The target is 5-carboxymethyl-2-hydroxymuconate delta isomerase from Alphaproteobacteria.

Target sequence: MPHFIVEYSGNLEDALDIGALCEVIRATAAGIDTFPMPGIRVRAFRADHWAIADGDPKHGFIDISIRLRAGRAPEVKQAAAAEVFEAVRAFVAPVMAQRSLALSLEMRDIDPDLSPKTGSIRDHL

Starting minibinder sequence: SNMTPAEIRRRMRRTRGVLEDLEGVRQHLARSILESGPSERSKDLQRNEAAVMALRAGQRKRLRRLERELAQ

Structure prediction before any mutation:
């Protein structure tokens, strides 16, 4: 049940295909043993309002939150997070070379005692 | 690495899947470039496409490494 939540400043949509970014994340994650493919969920939310650093409107951000069930070793989680981050960094590198952009990523554990789930995605694979 | 041949083959299948998916992203961007015509938008989409091509190159390199490991 790995979730990838992308939050980004609306001023990036003229330079970056956000749908393509989401698919880069999904495809990359599907190639990593740490992320069970049937549970991968990627979504993006546009910030319509933002204020960054010194308040200059030229600045933009992309922030990625990974939520993954607890139980994996810290080094396994670190390697998986690093691989996703590197794929995103490489995808946005041309934009970052031309404009002010902050890129960040954090992985957090999902508490198994507080995370009921159900679904039918497996039936349609 | 200490992977078994079965584990290597599993990773190879996953890497091939990533390559196919990234080619789909590249093709989507290529279509969007054509539809947008000459413009600043088209230049930005070309940069997005180039980044996907670089990501695919990295996955091909991983696949070649796995192929060598399997042959040993």
């Amino acid at each position: 049940m790995p979730h990838f939540i992308v939050e980004y400043s609306g001023n990036l949509e003229d330079a970056l295909d956000i749908g393509a970014l989401c698919e880069v994340i999904r495809a990359t994650a599907a190639g990593i043993d740490t992320f069970p493919m049937p549970g991968i969920r990627v979504r993006a939310f546009r910030a319509d309002h933002w204020a960054i650093a010194d308040g200059d409107p030229k600045h933009g951000f992309i922030d990625i939150s990974i939520r993954l069930r607890a139980g994996r070793a810290p080094e396994v989680k670190q390697a998986a997070a690093a691989e996703v981050f590197e794929a995103v960094r490489a995808f946005v590198a041309p934009v970052m070379a031309q404009r002010s952009l902050a890129l960040s990523l954090e992985m957090r554990d999902i508490d198994p005692d507080l995370s009921p789930k159900t679904g039918s995605i497996r039936d349609h694979l | 690495s200490n992977m078994t041949p079965a584990e290597i083959r599993r990773r190879m299948r996953r890497t091939r899947g990533v390559l196919e998916d990234l080619e789909g992203v590249r093709q989507h961007l290529a279509r969007s470039i054509l539809e947008s015509g000459p413009s600043e938008r088209s230049k930005d989409l070309q940069r997005n496409e180039a980044a996907v091509m670089a990501l695919r190159a990295g996955q091909r390199k991983r696949l070649r490494r796995l192929e060598r490991e399997l042959a040993q």

All structures and binding outcomes here are computed predictions, not measurements.

Trial 1 makes the substitution Q59W in the binder, and the predicted affinity is higher. Q59, on helix 2, has no lasting contact with the target, whereas tryptophan reaches target T28 and G31. Glycine leaves a helix surface exposed, and the broad indole ring probably helps by covering it. This design becomes the template, the running best on which further substitutions are made.

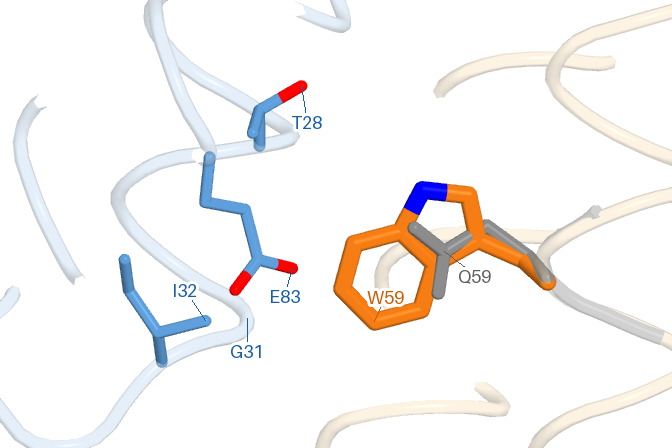
Q59W is shown with target T28, G31, I32 and E83, with the old side chain gray, the new one orange and target residues blue. Dashes in these pictures mark polar contacts in a single prediction; the text goes by what most predictions agree on, which may be fewer bonds.

Trial 2, V18M+D44T+L55M, is likely a setback. On helix 1, M18 extends from target A27 to T28, and on helix 2, T44 adds a hydrogen bond to the target's D14 backbone. However, M55 trades target V24 for F91, while binder L22 loses V24, W59 loses T28 and R11 loses its salt bridge to D33. The methionines may disturb packing that already fits.

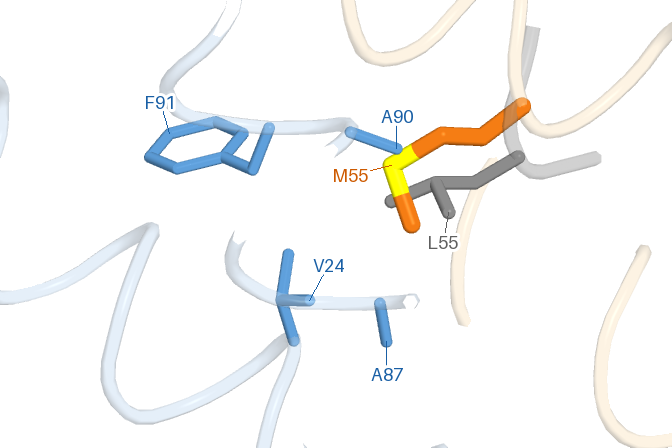
L55M is shown with target V24, A87, A90 and F91.

For trial 3, N48W, the model predicts greatly impaired binding. The amide of N48, on helix 2, hydrogen-bonds to the target backbone at A15 and D17 while resting against L16 and F91. Tryptophan spreads across more surface, reaching target P94 and V95, but gives up those bonds, and binder V25 and L29 come away from target A20. Extra bulk seems a poor exchange for pairing with the loop backbone.

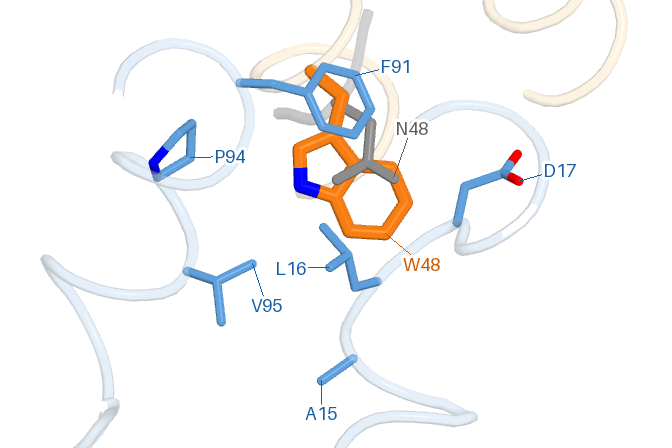
N48W is shown with target A15, L16, D17, F91, P94 and V95.

After R11Y+V18A+R41V in trial 4, the predicted affinity is far lower. On helix 1, Y11 replaces a salt bridge to target D33 with a hydrogen bond and packing, and the small A18 only grazes target A27 and G31. On helix 2, V41 loses arginine's hydrogen bonds to the target backbone at E13 and D14. Each substitution gives something up, so the cost cannot be assigned to one.

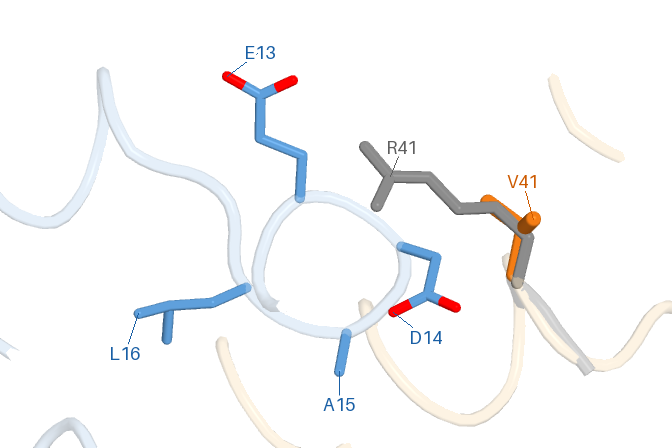
R41V is shown with target E13, D14, A15 and L16.

Trial 5, L29I+L45H+R62E, is likely a large setback. I29, on helix 1, keeps target A20 but loses D17, and H45, on helix 2, loses leucine's faint contact with that same aspartate. Farther along helix 2, R62E removes a salt bridge to target E83. Bringing a negative charge toward that glutamate is plausibly costly, although this trial does not isolate it.

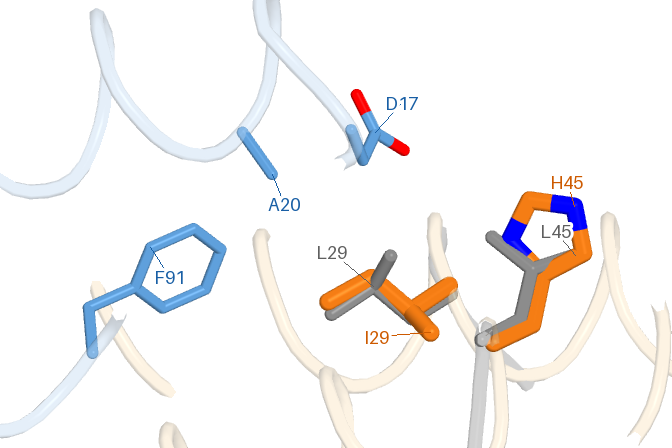
L29I and L45H are shown with target D17, A20 and F91.

For trial 6, V18F+D44Y+L55W, the model predicts severely impaired binding. In the template, V18 meets target A27, D44 meets A15, and L55 sits among V24, A87 and A90. All become large aromatic residues, and the binder can no longer be placed reliably. Crowding is a reasonable guess, but there are no trustworthy new contacts to check it against.

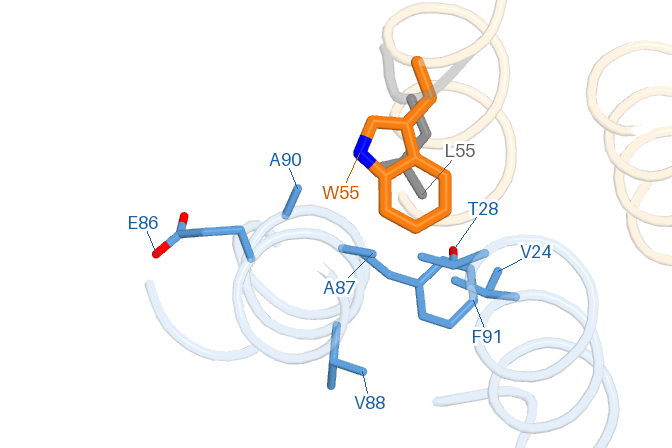
L55W is shown with target V24, T28, E86, A87, V88, A90 and F91.

After N48D+R62V in trial 7, the expected affinity is much lower. Aspartate resembles asparagine in shape but cannot donate a hydrogen bond to the target's loop backbone, and it brings negative charge near target D17. Valine cannot replace the salt bridge to target E83. Either could matter, though the modelled complex is too uncertain to show how.

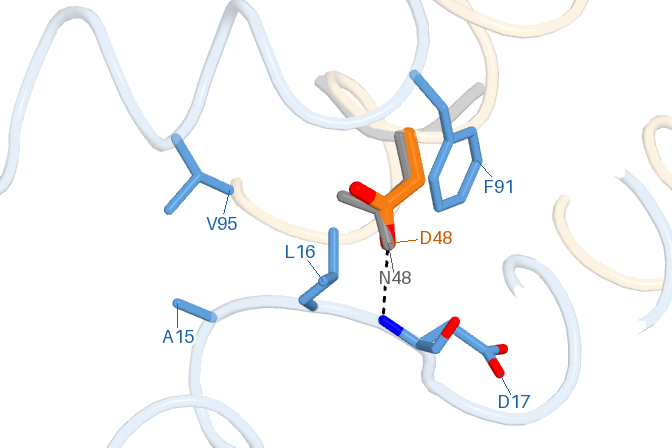
N48D is shown with target A15, L16, D17, F91 and V95.

Trial 8, R47E, is likely a wash. Both side chains lie against target P94 from helix 2. That contact probably relies on the hydrocarbon stem they share, which would explain why reversing the charge matters so little. The template still carries only Q59W.

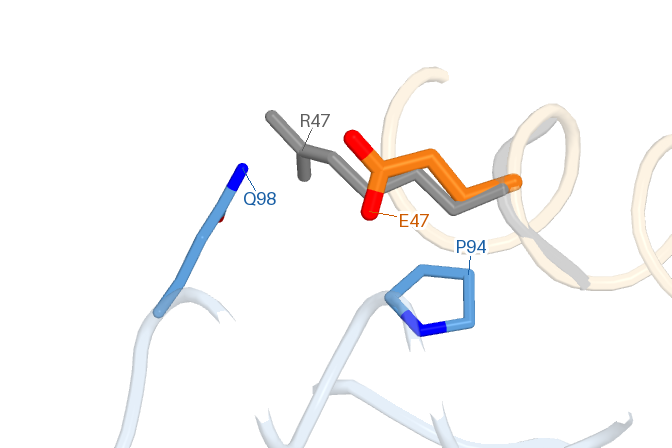
R47E is shown with target P94 and Q98.

For trial 9, R11S+R14H, the model predicts impaired binding. Both helix 1 arginines form salt bridges with target D33. S11 hardly reaches it, while H14 stays against target G31 and offers D33 a hydrogen bond instead. This acidic loop residue appears to favor long, positively charged partners over shorter, largely neutral ones.

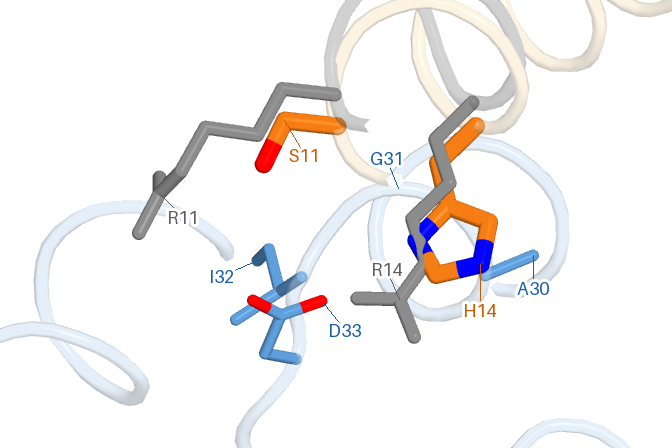
R14H and R11S are shown with target A30, G31, I32 and D33.

After R14K+L22Q+L45A in trial 10, the computed affinity is lower. K14 preserves the salt bridge to target D33 but no longer lies closely against it. Polar Q22, on helix 1, loses leucine's hydrophobic contact with target V24, and A45 makes no lasting contact. Binder R41 also lets go of target E13, and W59 of T28, so the cost may be spread across the interface.

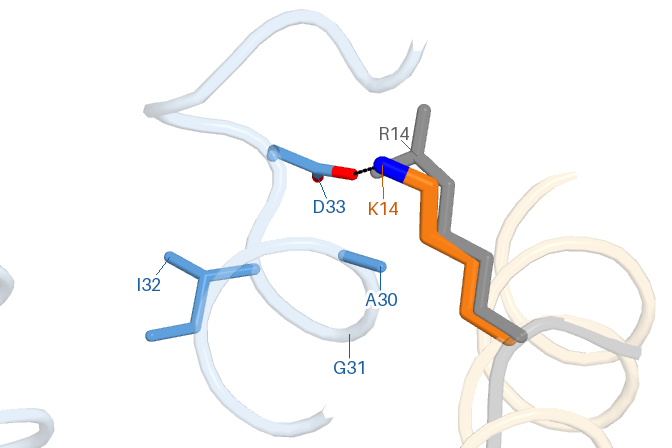
R14K is shown with target A30, G31, I32 and D33.

Trial 11, D21S, likely makes no difference. D21, on helix 1, forms a salt bridge with target R26 but also sits near the like charge of target E23. Serine hydrogen-bonds to R26 without carrying a charge, so the lost attraction and the relieved repulsion may cancel. The template is unchanged.

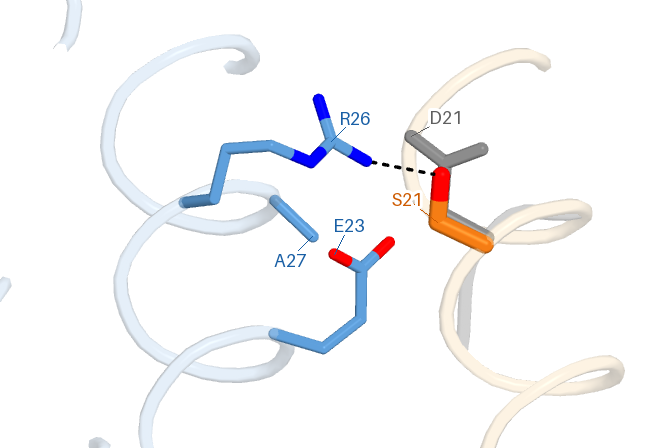
D21S is shown with target E23, R26 and A27.

For trial 12, R10G, the model predicts essentially unaltered binding. Neither residue at this helix 1 position engages the target steadily, unlike the neighboring binder R11. Glycine generally destabilizes helices, but no penalty is evident here, and the substitution is not kept.

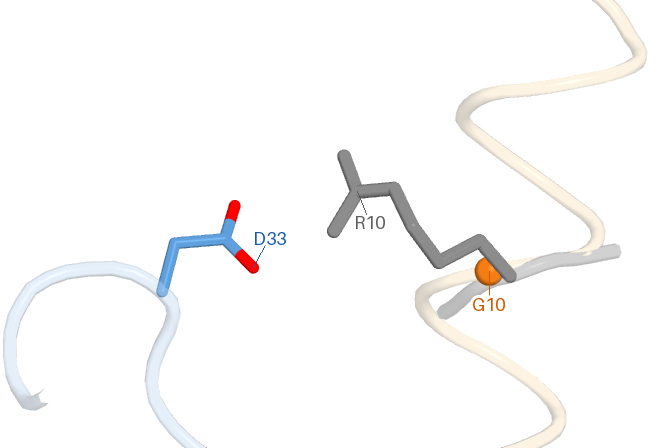
R10G is shown with target D33.

After D21M in trial 13, the predicted affinity is about the same. Methionine exchanges aspartate's mixed charge interactions for packing along target R26, A27 and A30. Binder L22 gains target A27, while W59 loses T28. With acidic, small polar and hydrophobic side chains faring alike, position 21 looks permissive, and the template stands.

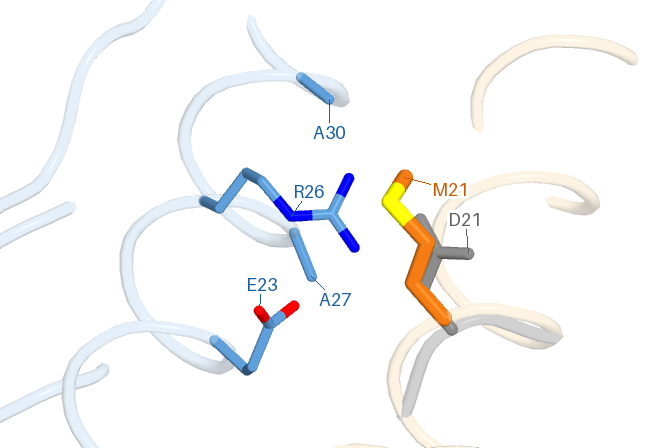
D21M is shown with target E23, R26, A27 and A30.

Trial 14, L22S+R41A, is likely a major setback. Shortening these side chains removes the hydrophobic contact with target V24 and the hydrogen bonds to the backbone of target E13 and D14. Binder R14 picks up backbone bonds at target A30 and I32, apparently without compensating. Both positions have figured in earlier setbacks, though always alongside other substitutions.

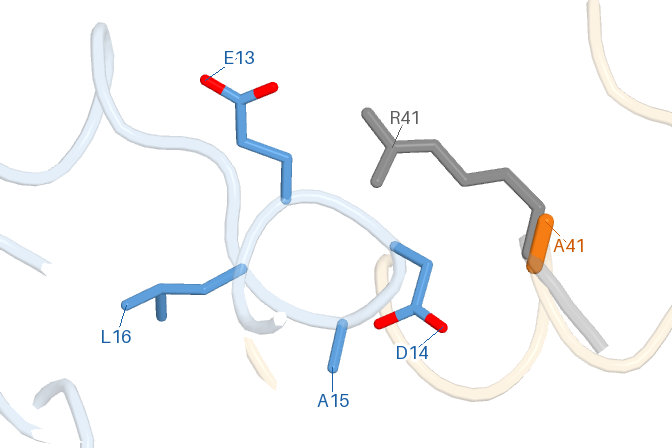
R41A is shown with target E13, D14, A15 and L16.

For trial 15, D44H+R47E, the model predicts improved binding. Position 44 still rests on target A15 and position 47 on target P94, so the contacts do not explain the gain. R47E alone is neutral in trial 8, which points to H44 or to the pairing. One possibility is that removing a negative charge near target E13, D14 and D17 eases repulsion. Both substitutions join Q59W in the template.

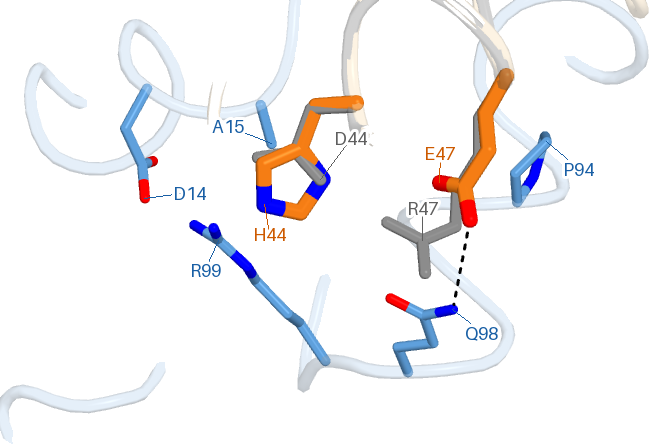
D44H and R47E are shown with target D14, A15, P94, Q98 and R99.

After N48L in trial 16, the modelled affinity is far lower. Leucine is close to asparagine in size, but its side chain cannot hydrogen-bond to the backbone of target A15 and D17. It finds no stable contact, and the binder settles in a different arrangement. Together with N48W, this suggests that the amide helps fix the binder's position.

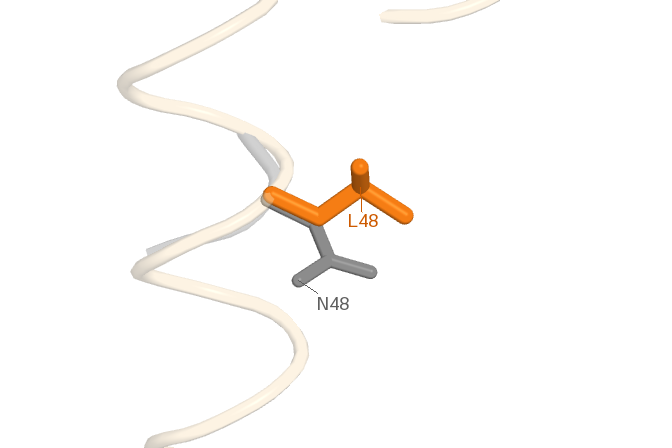
N48L is shown with the old binder laid onto the new pose and no target residue close enough to draw.

Trial 17, D21S+S36N+N48Q, is likely an improvement. Q48 retains an amide on a longer arm, keeping the backbone bonds to target A15 and D17 and the fit against L16 and F91. S21 hydrogen-bonds to target R26, shedding the repulsion from E23 and a contact with A27. N36, on helix 1, stays clear of the target, and binder L55 loses target V24. The earlier neutrality of D21S makes Q48 a plausible contributor, but no trial isolates it. All three enter the template.

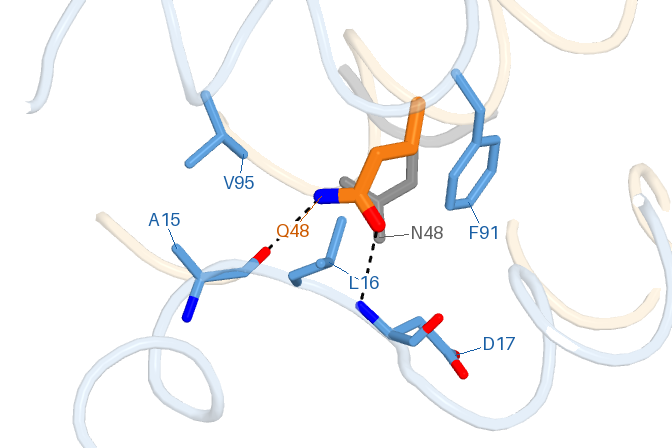
N48Q is shown with target A15, L16, D17, F91 and V95.

For trial 18, R14K+S21T+L55K, the model predicts weaker binding. K14 keeps the salt bridge to target D33 while its packing shifts to G31, and T21 keeps the bond to target R26 and adds A27. K55 still touches target A87 but brings a charge to a nonpolar patch, where shedding water could be costly. Binder L22 and W59 also lose target V24 and T28, respectively.

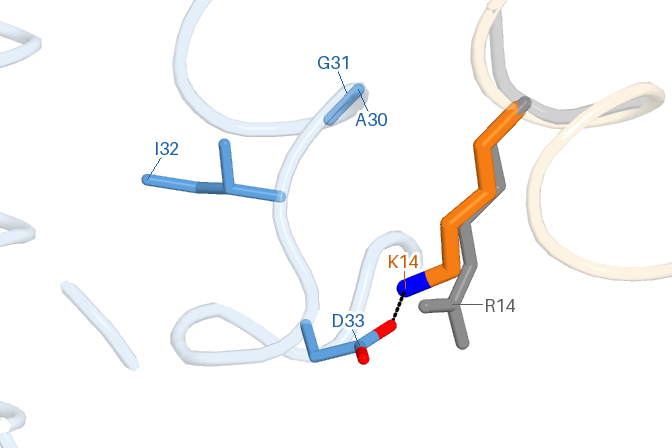
R14K is shown with target A30, G31, I32 and D33.

After V25R+L29V+R41L in trial 19, the predicted affinity is much lower. R25, on helix 1, lies against target A20 and E23 as valine does, without gaining a salt bridge. The shorter V29 loses target D17 and only brushes A20, and L41 cannot maintain the backbone bond to target E13. Binder H28 loses its hydrogen bond to target D17, and L22 its contact with V24, suggesting that this end of the interface loosens as a whole.

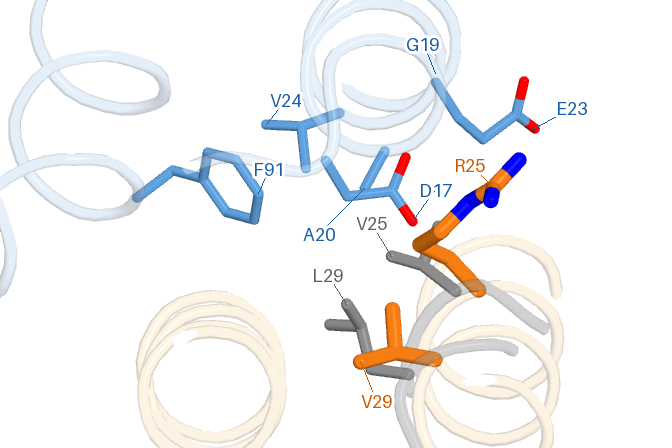
V25R and L29V are shown with target D17, G19, A20, E23, V24 and F91.

The best design is the template from trial 17, carrying D21S+S36N+D44H+R47E+N48Q+Q59W. It is predicted to bind far better than the starting design, and its interface is modelled with confidence.

Final sequence: SNMTPAEIRRRMRRTRGVLESLEGVRQHLARSILENGPSERSKHLQEQEAAVMALRAGWRKRLRRLERELAQ

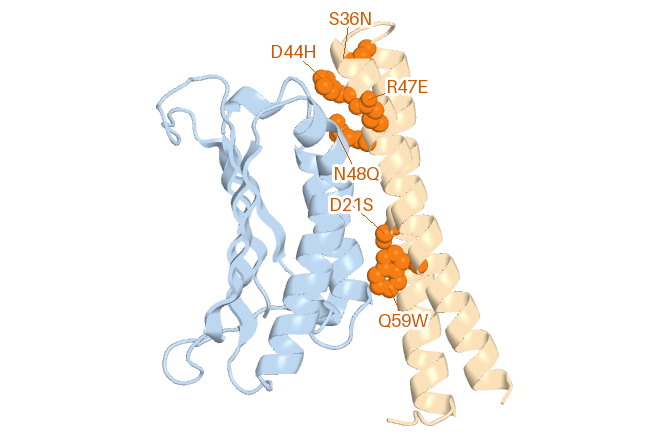
The final complex is shown with the target pale blue, the binder pale orange and the side chains that differ from the start as orange spheres.

Against this target, the predictions favor a hydrophobic center with polar anchors around it. The clearest evidence, from single substitutions, supports tryptophan at binder position 59, covering target T28 and G31, and an amide at 48, asparagine or glutamine, bonding to the backbone of target A15 and D17. Combined substitutions suggest keeping medium-sized aliphatic residues at binder positions 18, 22, 25, 29 and 55, facing target A20, V24, A27 and A87. Binder V52 meets target F91 but is untested.

At the edges, the favored designs keep binder R11 and R14 for target D33, R62 for target E83, R41 for the target's E13 backbone and the untested H28 for target D17. Binder H44 with E47 is favored as a pair, while positions 10, 21 and 47 tolerate the single substitutions tried. The predictions argue against losing the amide at 48, stripping the anchoring arginines, placing polar or charged residues in the hydrophobic center, or crowding the interface with several aromatic rings at once.